The target is a helix-turn-helix protein from Hyphomicrobiales.

Target sequence: MTETRKKPDPIDVYVGTRIRLRRNMLGLTQEKLGEQLGITFQQIQKYEKGTNRVGASRLQAIAEIMDVPVSYFLIKVLLNLQRVLLKAKVILWIFALAAKESN

Starting binder sequence: VTIDSATRRLTIRIAIRQLRPAQRVANLLGDPELRSEVRYLLRYARSMLNDDDDDDDEDDDDDDDDDDDDDDDDDEEEEEEEEED

The two are predicted to dock like this:
């Protein structure tokens, strides 16, 4: 049948890649990181692959363990975020102004 | 200046699609002003799009503090990581 594997969110995949990168820089194994978080190393593997979403409080704990700010794991997406927000605002403002001409 | 209705709807849908990942990032950062800004833009864009295909999803929008389960919700292959020394 079908391996209906849900497609991972690109943001979750990116965050997982950053977690793995920092973990390797620190020389931590997945098992050791899991012990510090109170979860199994399989869960760490899922976070690093992006197939299991890392919640905000869990990401904060990871950042504390790895001695980096949470933004370390989000650097590329943060740069893109500002551009996306600006574009959306401009588009919606243009359409809102056009819709309210008859006031 | 009038913009074609189909083009306007497409443009709004594209903005919504781009804003959804922005919402995820805002939640992860924990920045309340950013979360409010993204939430406002999403609600405004959906209001302008009309609800001809609305999936009134007020069911969970963010599980940002999902401390998560303790072992495996769908781990497909384990142990593929060869521990670095």
């Amino acid at each position: 049948m079908t391996e209906t594997r849900k497609k991972p969110d690109p943001i979750d995949v990116y965050v997982g890649t950053r977690i793995r990168l920092r973990r390797n820089m620190l020389g931590l194994t997945q098992e050791k990181l899991g012990e510090q978080l109170g979860i199994t190393f399989q869960q760490i593997q899922k976070y690093e692959k992006g197939t299991n979403r890392v919640g905000a409080s869990r990401l904060q704990a990871i950042a504390e363990i790895m001695d980096v700010p949470v933004s370390y794991f989000l650097i590329k997406v943060l740069l893109n975020l500002q551009r996306v927000l600006l574009k959306a605002k401009v588009i919606l403002w243009i359409f809102a102004l056009a819709a309210k001409e008859s006031n | 200046v009038t913009i074609d209705s189909a083009t306007r709807r497409l443009t709004i849908r594209i903005a919504i699609r781009q804003l959804r990942p922005a919402q995820r990032v805002a939640n992860l950062l924990g920045d309340p002003e950013l979360r409010s800004e993204v939430r406002y833009l999403l609600r405004y864009a959906r209001s302008m799009l009309n609800d001809d295909d609305d999936d009134d999803d007020e069911d969970d929008d963010d599980d940002d503090d999902d401390d998560d389960d303790d072992d495996d919700d769908d781990d497909e292959e384990e142990e593929e990581e060869e521990e670095e020394d």

All structures and outcomes here are computed predictions, plausible but untested by experiment.

## Variant 1

Problem: What happens if the binder's arginine 8 goes to glutamine and glutamate 84 to aspartate?

Solution: Predicted affinity is essentially unchanged, so the starting design remains the parent. The pose shifts, but Gln8, in the binder's first helix, lies against target Phe95 as arginine did, suggesting that this contact needs no charge. Position 84 has no steady contact either way.

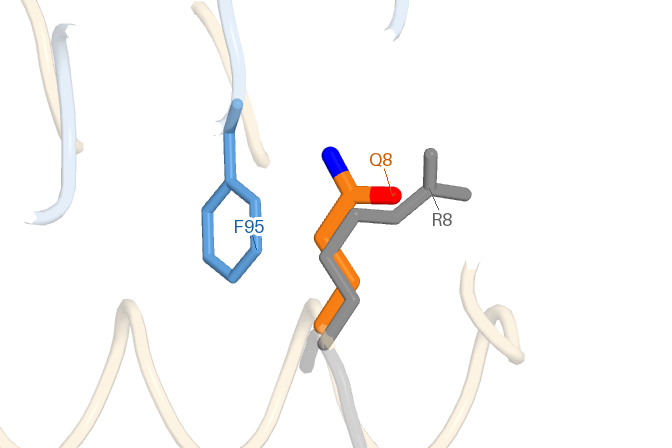
Arginine 8 to glutamine beside target Phe95, with the old side chain gray, the new orange and the target blue. The close-ups each come from a single predicted structure, whose polar contacts are dashed; the discussion ignores those that don't recur across predictions.

## Variant 2

Problem: What about arginine 8 to tyrosine, glutamate 37 to tyrosine, aspartate 73 to asparagine and glutamate 81 to leucine?

Solution: The variant is inferior by the score and is dropped. It has no reliable pose, so the cause is uncertain. Losing the salt bridges from binder Glu37 and Asp73 to target Lys89 and Lys46 may contribute.

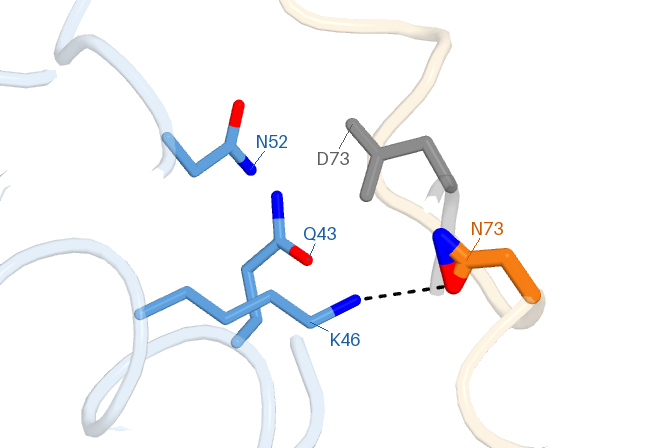
Aspartate 73 to asparagine, with target Gln43, Lys46 and Asn52.

## Variant 3

Problem: How does the parent take glutamate 37 to glutamine, aspartate 65 to asparagine, aspartate 74 to glutamine and glutamate 81 to serine?

Solution: The score hardly moves, and the parent stays. Binder Gln37, in the second helix, only grazes target Leu85 and Lys89, and Gln74 gives up a salt bridge to target Arg5. Neither position's ion pair appears essential.

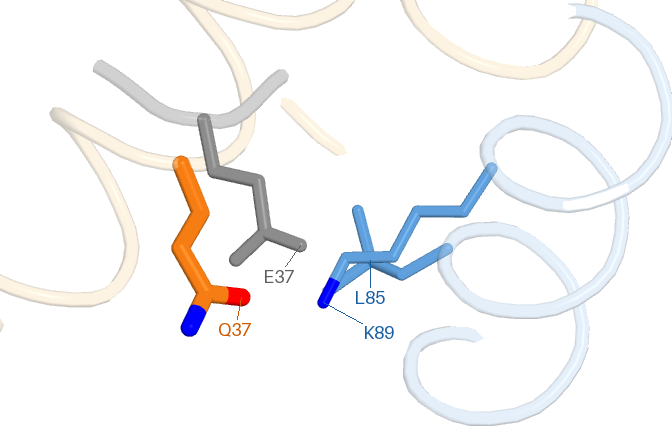
Glutamate 37 to glutamine, with target Leu85 and Lys89.

## Variant 4

Problem: What follows from isoleucine 12 to leucine and glutamine 18 to glutamate, both in the first helix?

Solution: Predicted affinity increases, and this variant becomes the parent. Binder Leu12 keeps isoleucine's contact with target Phe95. Where Gln18 only brushed target Val84, Glu18 rests against it and forms a salt bridge with target Lys87. That charge pairing is a plausible cause, though the substitutions are not tested separately.

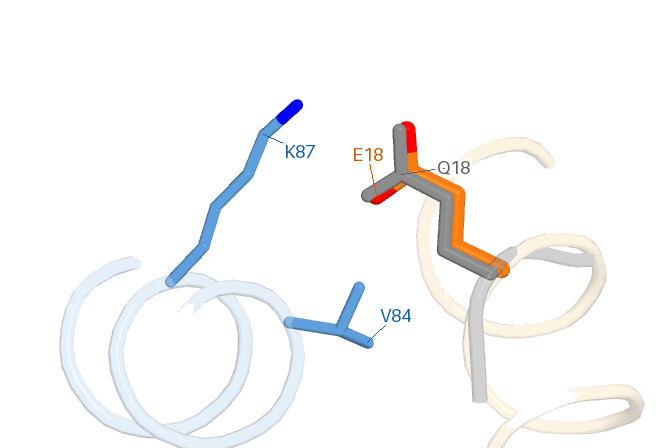
Glutamine 18 to glutamate, with target Val84 and Lys87.

## Variant 5

Problem: How do alanine 22 to asparagine, leucine 28 to methionine, leucine 34 to phenylalanine and methionine 48 to tyrosine fare?

Solution: Predicted affinity decreases sharply, and the parent is kept. In the parent, binder Leu28 meets target Leu59 and Leu74, Leu34 meets target Leu81, and Met48 meets target Leu92 and Phe95. Reshaping so many hydrophobic contacts may spoil the fit, but no dependable pose emerges to show how.

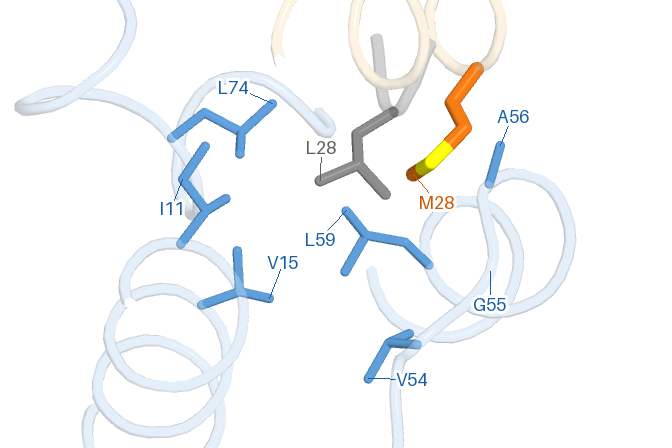
Leucine 28 to methionine, laid onto the parent's pose, near target Leu59 and Leu74.

## Variant 6

Problem: What comes of alanine 45 to serine, aspartate 67 to alanine, aspartate 75 to glutamate and glutamate 81 to alanine?

Solution: Variant and parent are about level, so the parent stays. Binder Ser45 loosens the contact with target Leu92. Loop positions 67 and 75 let go of target Gly55 and Gln42, while binder Ala81 finds target Phe41. These exchanges either cancel or matter little.

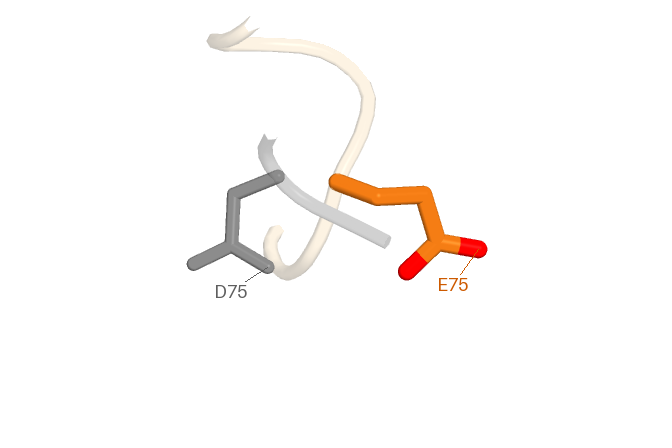
Aspartate 75 to glutamate, with the parent laid onto the new pose and no target residue close enough to draw.

## Variant 7

Problem: What is the effect of leucine 12 to phenylalanine, proline 21 to isoleucine and leucine 28 to tyrosine?

Solution: By the score this variant is inferior, and it is set aside. Its placement is uncertain. Aromatic rings may be too bulky where the binder's leucines fitted against target Phe95, Leu59 and Leu74, and replacing proline could alter the first helix.

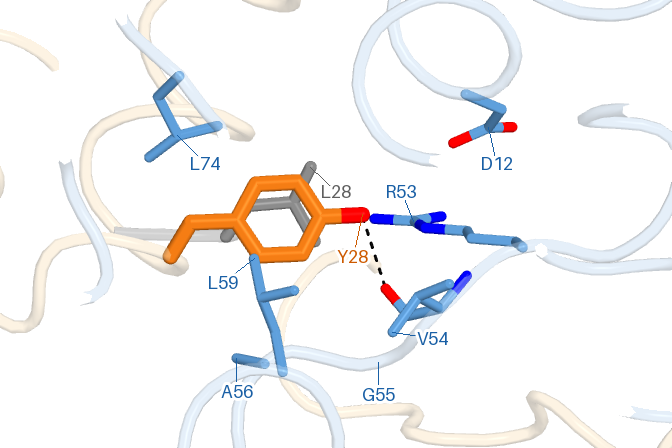
Leucine 28 to tyrosine, with target residues including Ala56, Leu59 and Leu74.

## Variant 8

Problem: What if glutamate 18 goes to alanine, glutamate 37 to lysine and glutamate 81 to proline?

Solution: Predicted affinity decreases, and the parent stands. The model cannot place this binder reliably, but chemistry suggests reasons. Binder Ala18 cannot pair with target Lys87, binder Lys37 could repel target Lys89, and proline may disrupt the binder's fourth helix.

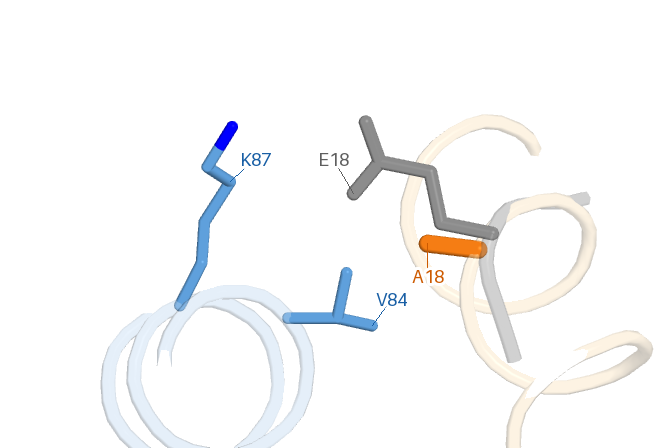
Glutamate 18 to alanine, with target Val84 and Lys87.

## Variant 9

Problem: Where do arginine 24 to isoleucine and leucine 29 to arginine lead?

Solution: The result is far inferior by the score and is discarded. The parent's Arg24 forms a salt bridge with target Asp12 and a hydrogen bond to the backbone of target Val54; isoleucine's side chain can do neither. Binder Arg29 would bring charge to where leucine met target Ser71, Leu74 and Leu78. Without a trustworthy pose, either could be responsible.

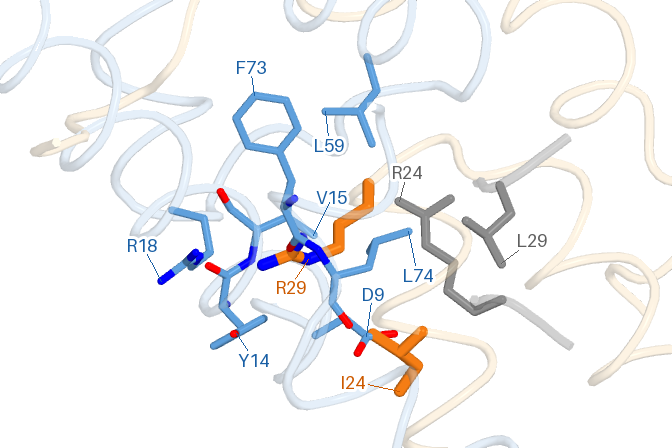
Arginine 24 to isoleucine and leucine 29 to arginine, laid onto the parent's pose, with target residues including Val15, Leu59 and Leu74.

## Variant 10

Problem: What do arginine 8 to glutamine, alanine 15 to leucine and tyrosine 44 to glutamine do together?

Solution: This variant is superior by the score and becomes the parent. Binder Ala15 had no steady contact, whereas Leu15 reaches from the first helix to target Lys87, Ala88, Ile91 and Leu92. Binder Gln8 stays on target Phe95, and Gln44 largely withdraws from target Leu92. Filling a mostly hydrophobic gap at 15 is the likeliest explanation, though it is not isolated.

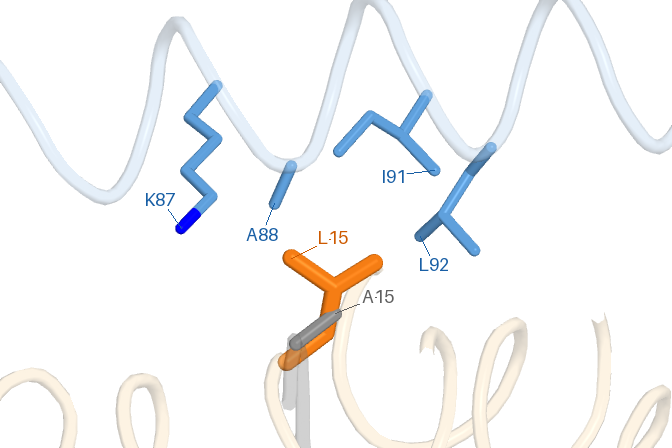
Alanine 15 to leucine, with target Lys87, Ala88, Ile91 and Leu92.

## Variant 11

Problem: How does the parent respond to valine 1 to serine, leucine 29 to alanine, alanine 45 to serine and aspartate 63 to arginine?

Solution: Predicted affinity increases greatly, and all four substitutions carry forward. Yet binder Ser1 leaves target Glu101, Ser45 eases off target Leu92, and Arg63 makes no steady contact. Binder Ala29 only skims target Val70, Leu74 and Leu78, while in the shifted pose binder Val25 gains target Leu78. A smaller residue at 29 may let the helix settle better, but the contacts do not account for so large a gain.

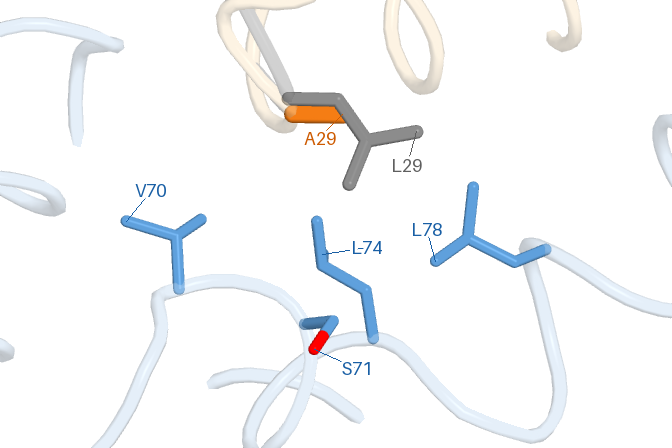
Leucine 29 to alanine, with target Val70, Ser71, Leu74 and Leu78.

## Variant 12

Problem: What results from asparagine 27 to tyrosine and glutamate 58 to glycine?

Solution: Predicted affinity holds roughly steady, and the parent is retained. Binder Tyr27 lies on target Ala56, which asparagine hardly reached, and hydrogen-bonds to its backbone. However, binder Leu19 and Val38 lose target Ala88 and Leu85, perhaps offsetting this. Position 58 makes no lasting contact.

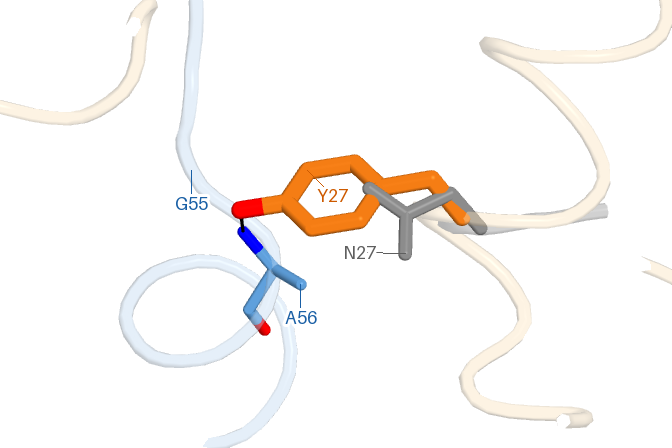
Asparagine 27 to tyrosine, with target Gly55 and Ala56.

## Variant 13

Problem: What about leucine 15 to asparagine, alanine 22 to serine, aspartate 75 to asparagine and glutamate 76 to tyrosine?

Solution: The variant is inferior by the score and goes no further. Binder Asn15 keeps target Ala88 but loses Lys87, Ile91 and Leu92. Binder Ser22 still meets target Leu81, and both loop positions stay off the target. This points to position 15, where a polar amide seems a poor replacement for leucine.

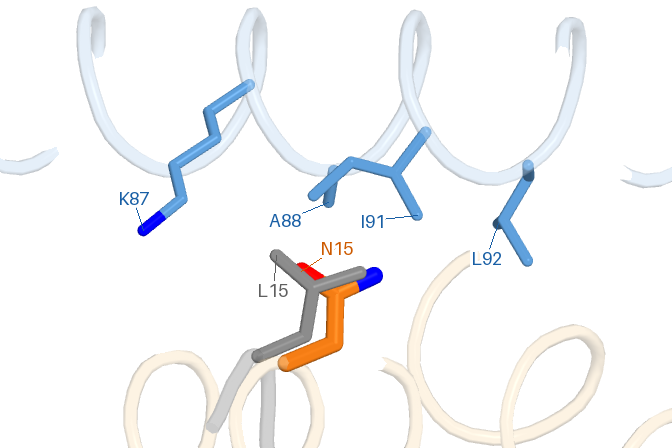
Leucine 15 to asparagine, with target Lys87, Ala88, Ile91 and Leu92.

## Variant 14

Problem: What if asparagine 27 to tyrosine is paired with glutamate 84 to aspartate?

Solution: The score is much the same, and the parent stays. Binder Tyr27 again hydrogen-bonds to the backbone of target Ala56, and binder Val38 again loses target Leu85. With position 84 off the interface, the tyrosine seems to trade one contact for another.

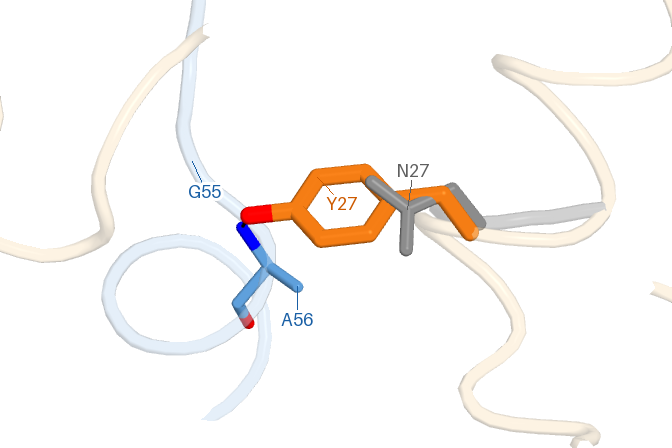
Asparagine 27 to tyrosine in this variant, beside target Gly55 and Ala56.

## Variant 15

Problem: How do glutamine 8 to valine and leucine 19 to valine fare?

Solution: Predicted affinity decreases, so neither is kept. Binder Val8 still touches target Phe95, but the shorter Val19 holds target Val84 without reaching Ala88, and binder Leu15 loses target Lys87. Lost reach may be the cause; valine also suits helices less well than either original residue.

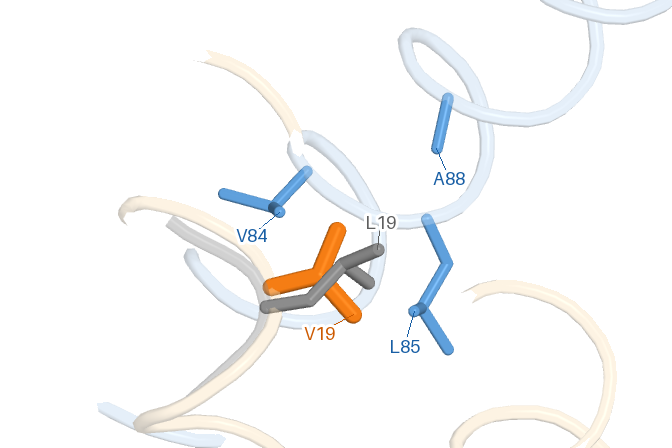
Leucine 19 to valine, with target Val84, Leu85 and Ala88.

## Variant 16

Problem: What follows from glutamate 37 to glutamine, glutamine 44 to tyrosine, serine 45 to alanine and aspartate 71 to glutamate?

Solution: No clear change in predicted affinity follows, and the parent remains. Binder Gln37 replaces the salt bridge to target Lys89 with a hydrogen bond. Binder Tyr44 and Ala45 regain target Leu92, while Val38 loses target Leu85. These second-helix positions appear tolerant.

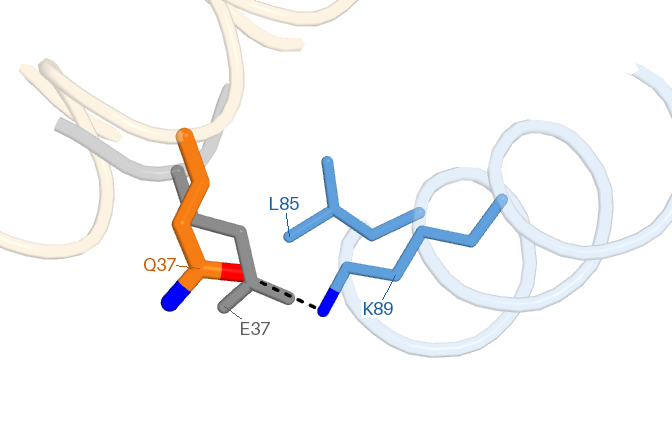
Glutamate 37 to glutamine in this variant, beside target Leu85 and Lys89.

## Variant 17

Problem: What comes of threonine 2 to lysine and alanine 22 to tyrosine?

Solution: The score shows a near tie, leaving the parent in place. Binder position 2 loses a faint contact with target Ser102, while Tyr22 keeps target Leu81 and adds Val84. Binder Leu15, Leu19 and Val25 each lose a contact as the pose shifts, so the ring may displace as much packing as it adds.

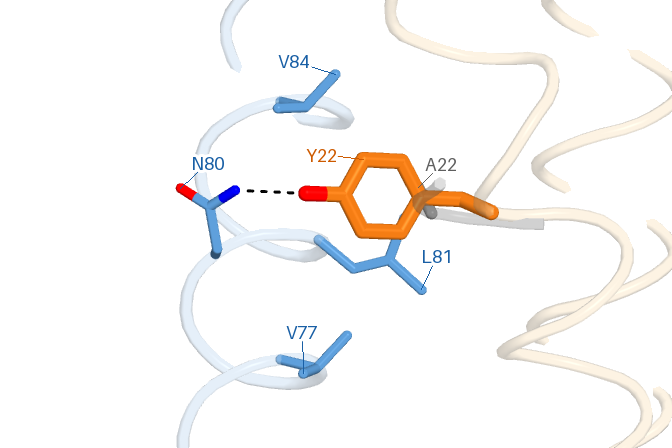
Alanine 22 to tyrosine, with target Val77, Asn80, Leu81 and Val84.

## Variant 18

Problem: What is the effect of leucine 19 to isoleucine, valine 25 to aspartate, leucine 28 to glycine and glutamate 79 to tyrosine?

Solution: Predicted affinity decreases steeply, and the variant is dropped. No convincing pose is found. Binder Asp25 would put a charge among target Ile11, Val77, Leu78 and Leu81, and Gly28 removes the side chain that met target Leu59 and Leu74. Both are plausible causes.

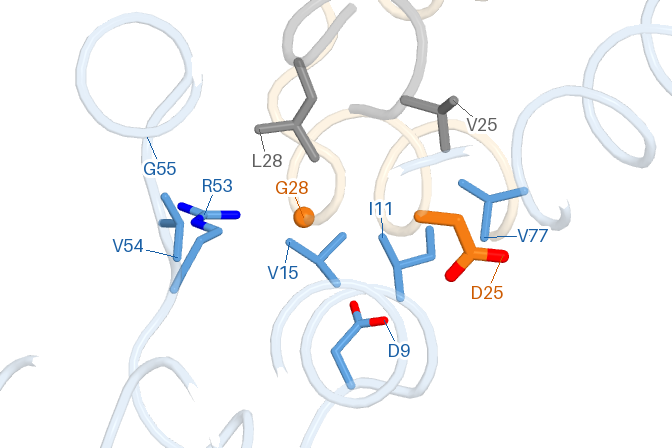
Valine 25 to aspartate and leucine 28 to glycine, laid onto the parent's pose, with target residues including Ile11, Val15 and Val77.

## What the target wants

The best design is variant 11, far superior to the start by the score and with a confidently predicted interface.

Final binder sequence: STIDSATQRLTLRILIRELRPAQRVANLAGDPELRSEVRYLLRQSRSMLNDDDDDDDEDDDDRDDDDDDDDDDDDEEEEEEEEED

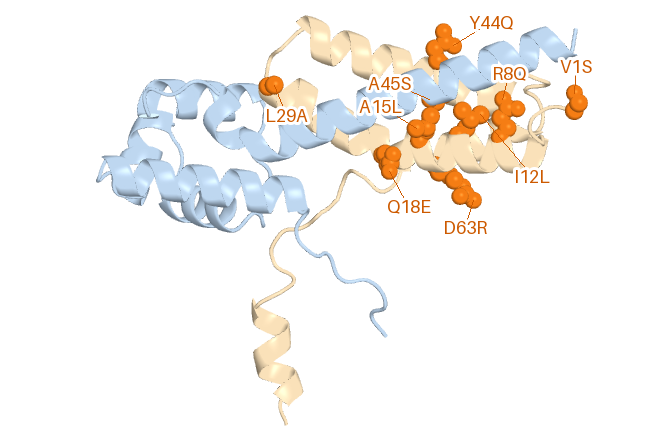
The final complex, with the target pale blue, the binder pale orange and side chains that differ from the start as orange spheres.

The predictions favor a mostly hydrophobic face on the binder's first two helices. In the first, they favor leucine at 12 against target Phe95, at 15 against target Ala88, Ile91 and Leu92, at 19 against target Val84 and Ala88, and at 28 against target Leu59 and Leu74. Binder Val25 sits among the target's aliphatic side chains, with a small alanine nearby at 29. In the second helix, binder Leu34, Val38, Leu41 and Met48 cover the target from Leu81 to Ala96.

At the edges, the predictions favor an acid at binder position 18 for target Lys87, and glutamate or glutamine at 37 for target Lys89. Binder Arg24 stays, although its salt bridge is absent from the final pose. The acidic tail makes no firm contact there.

The patterns to avoid, all inferred from combined substitutions, are a polar residue at binder position 15, a shorter one at 19, charge at 25 or 29, lysine at 37, and replacing Leu28.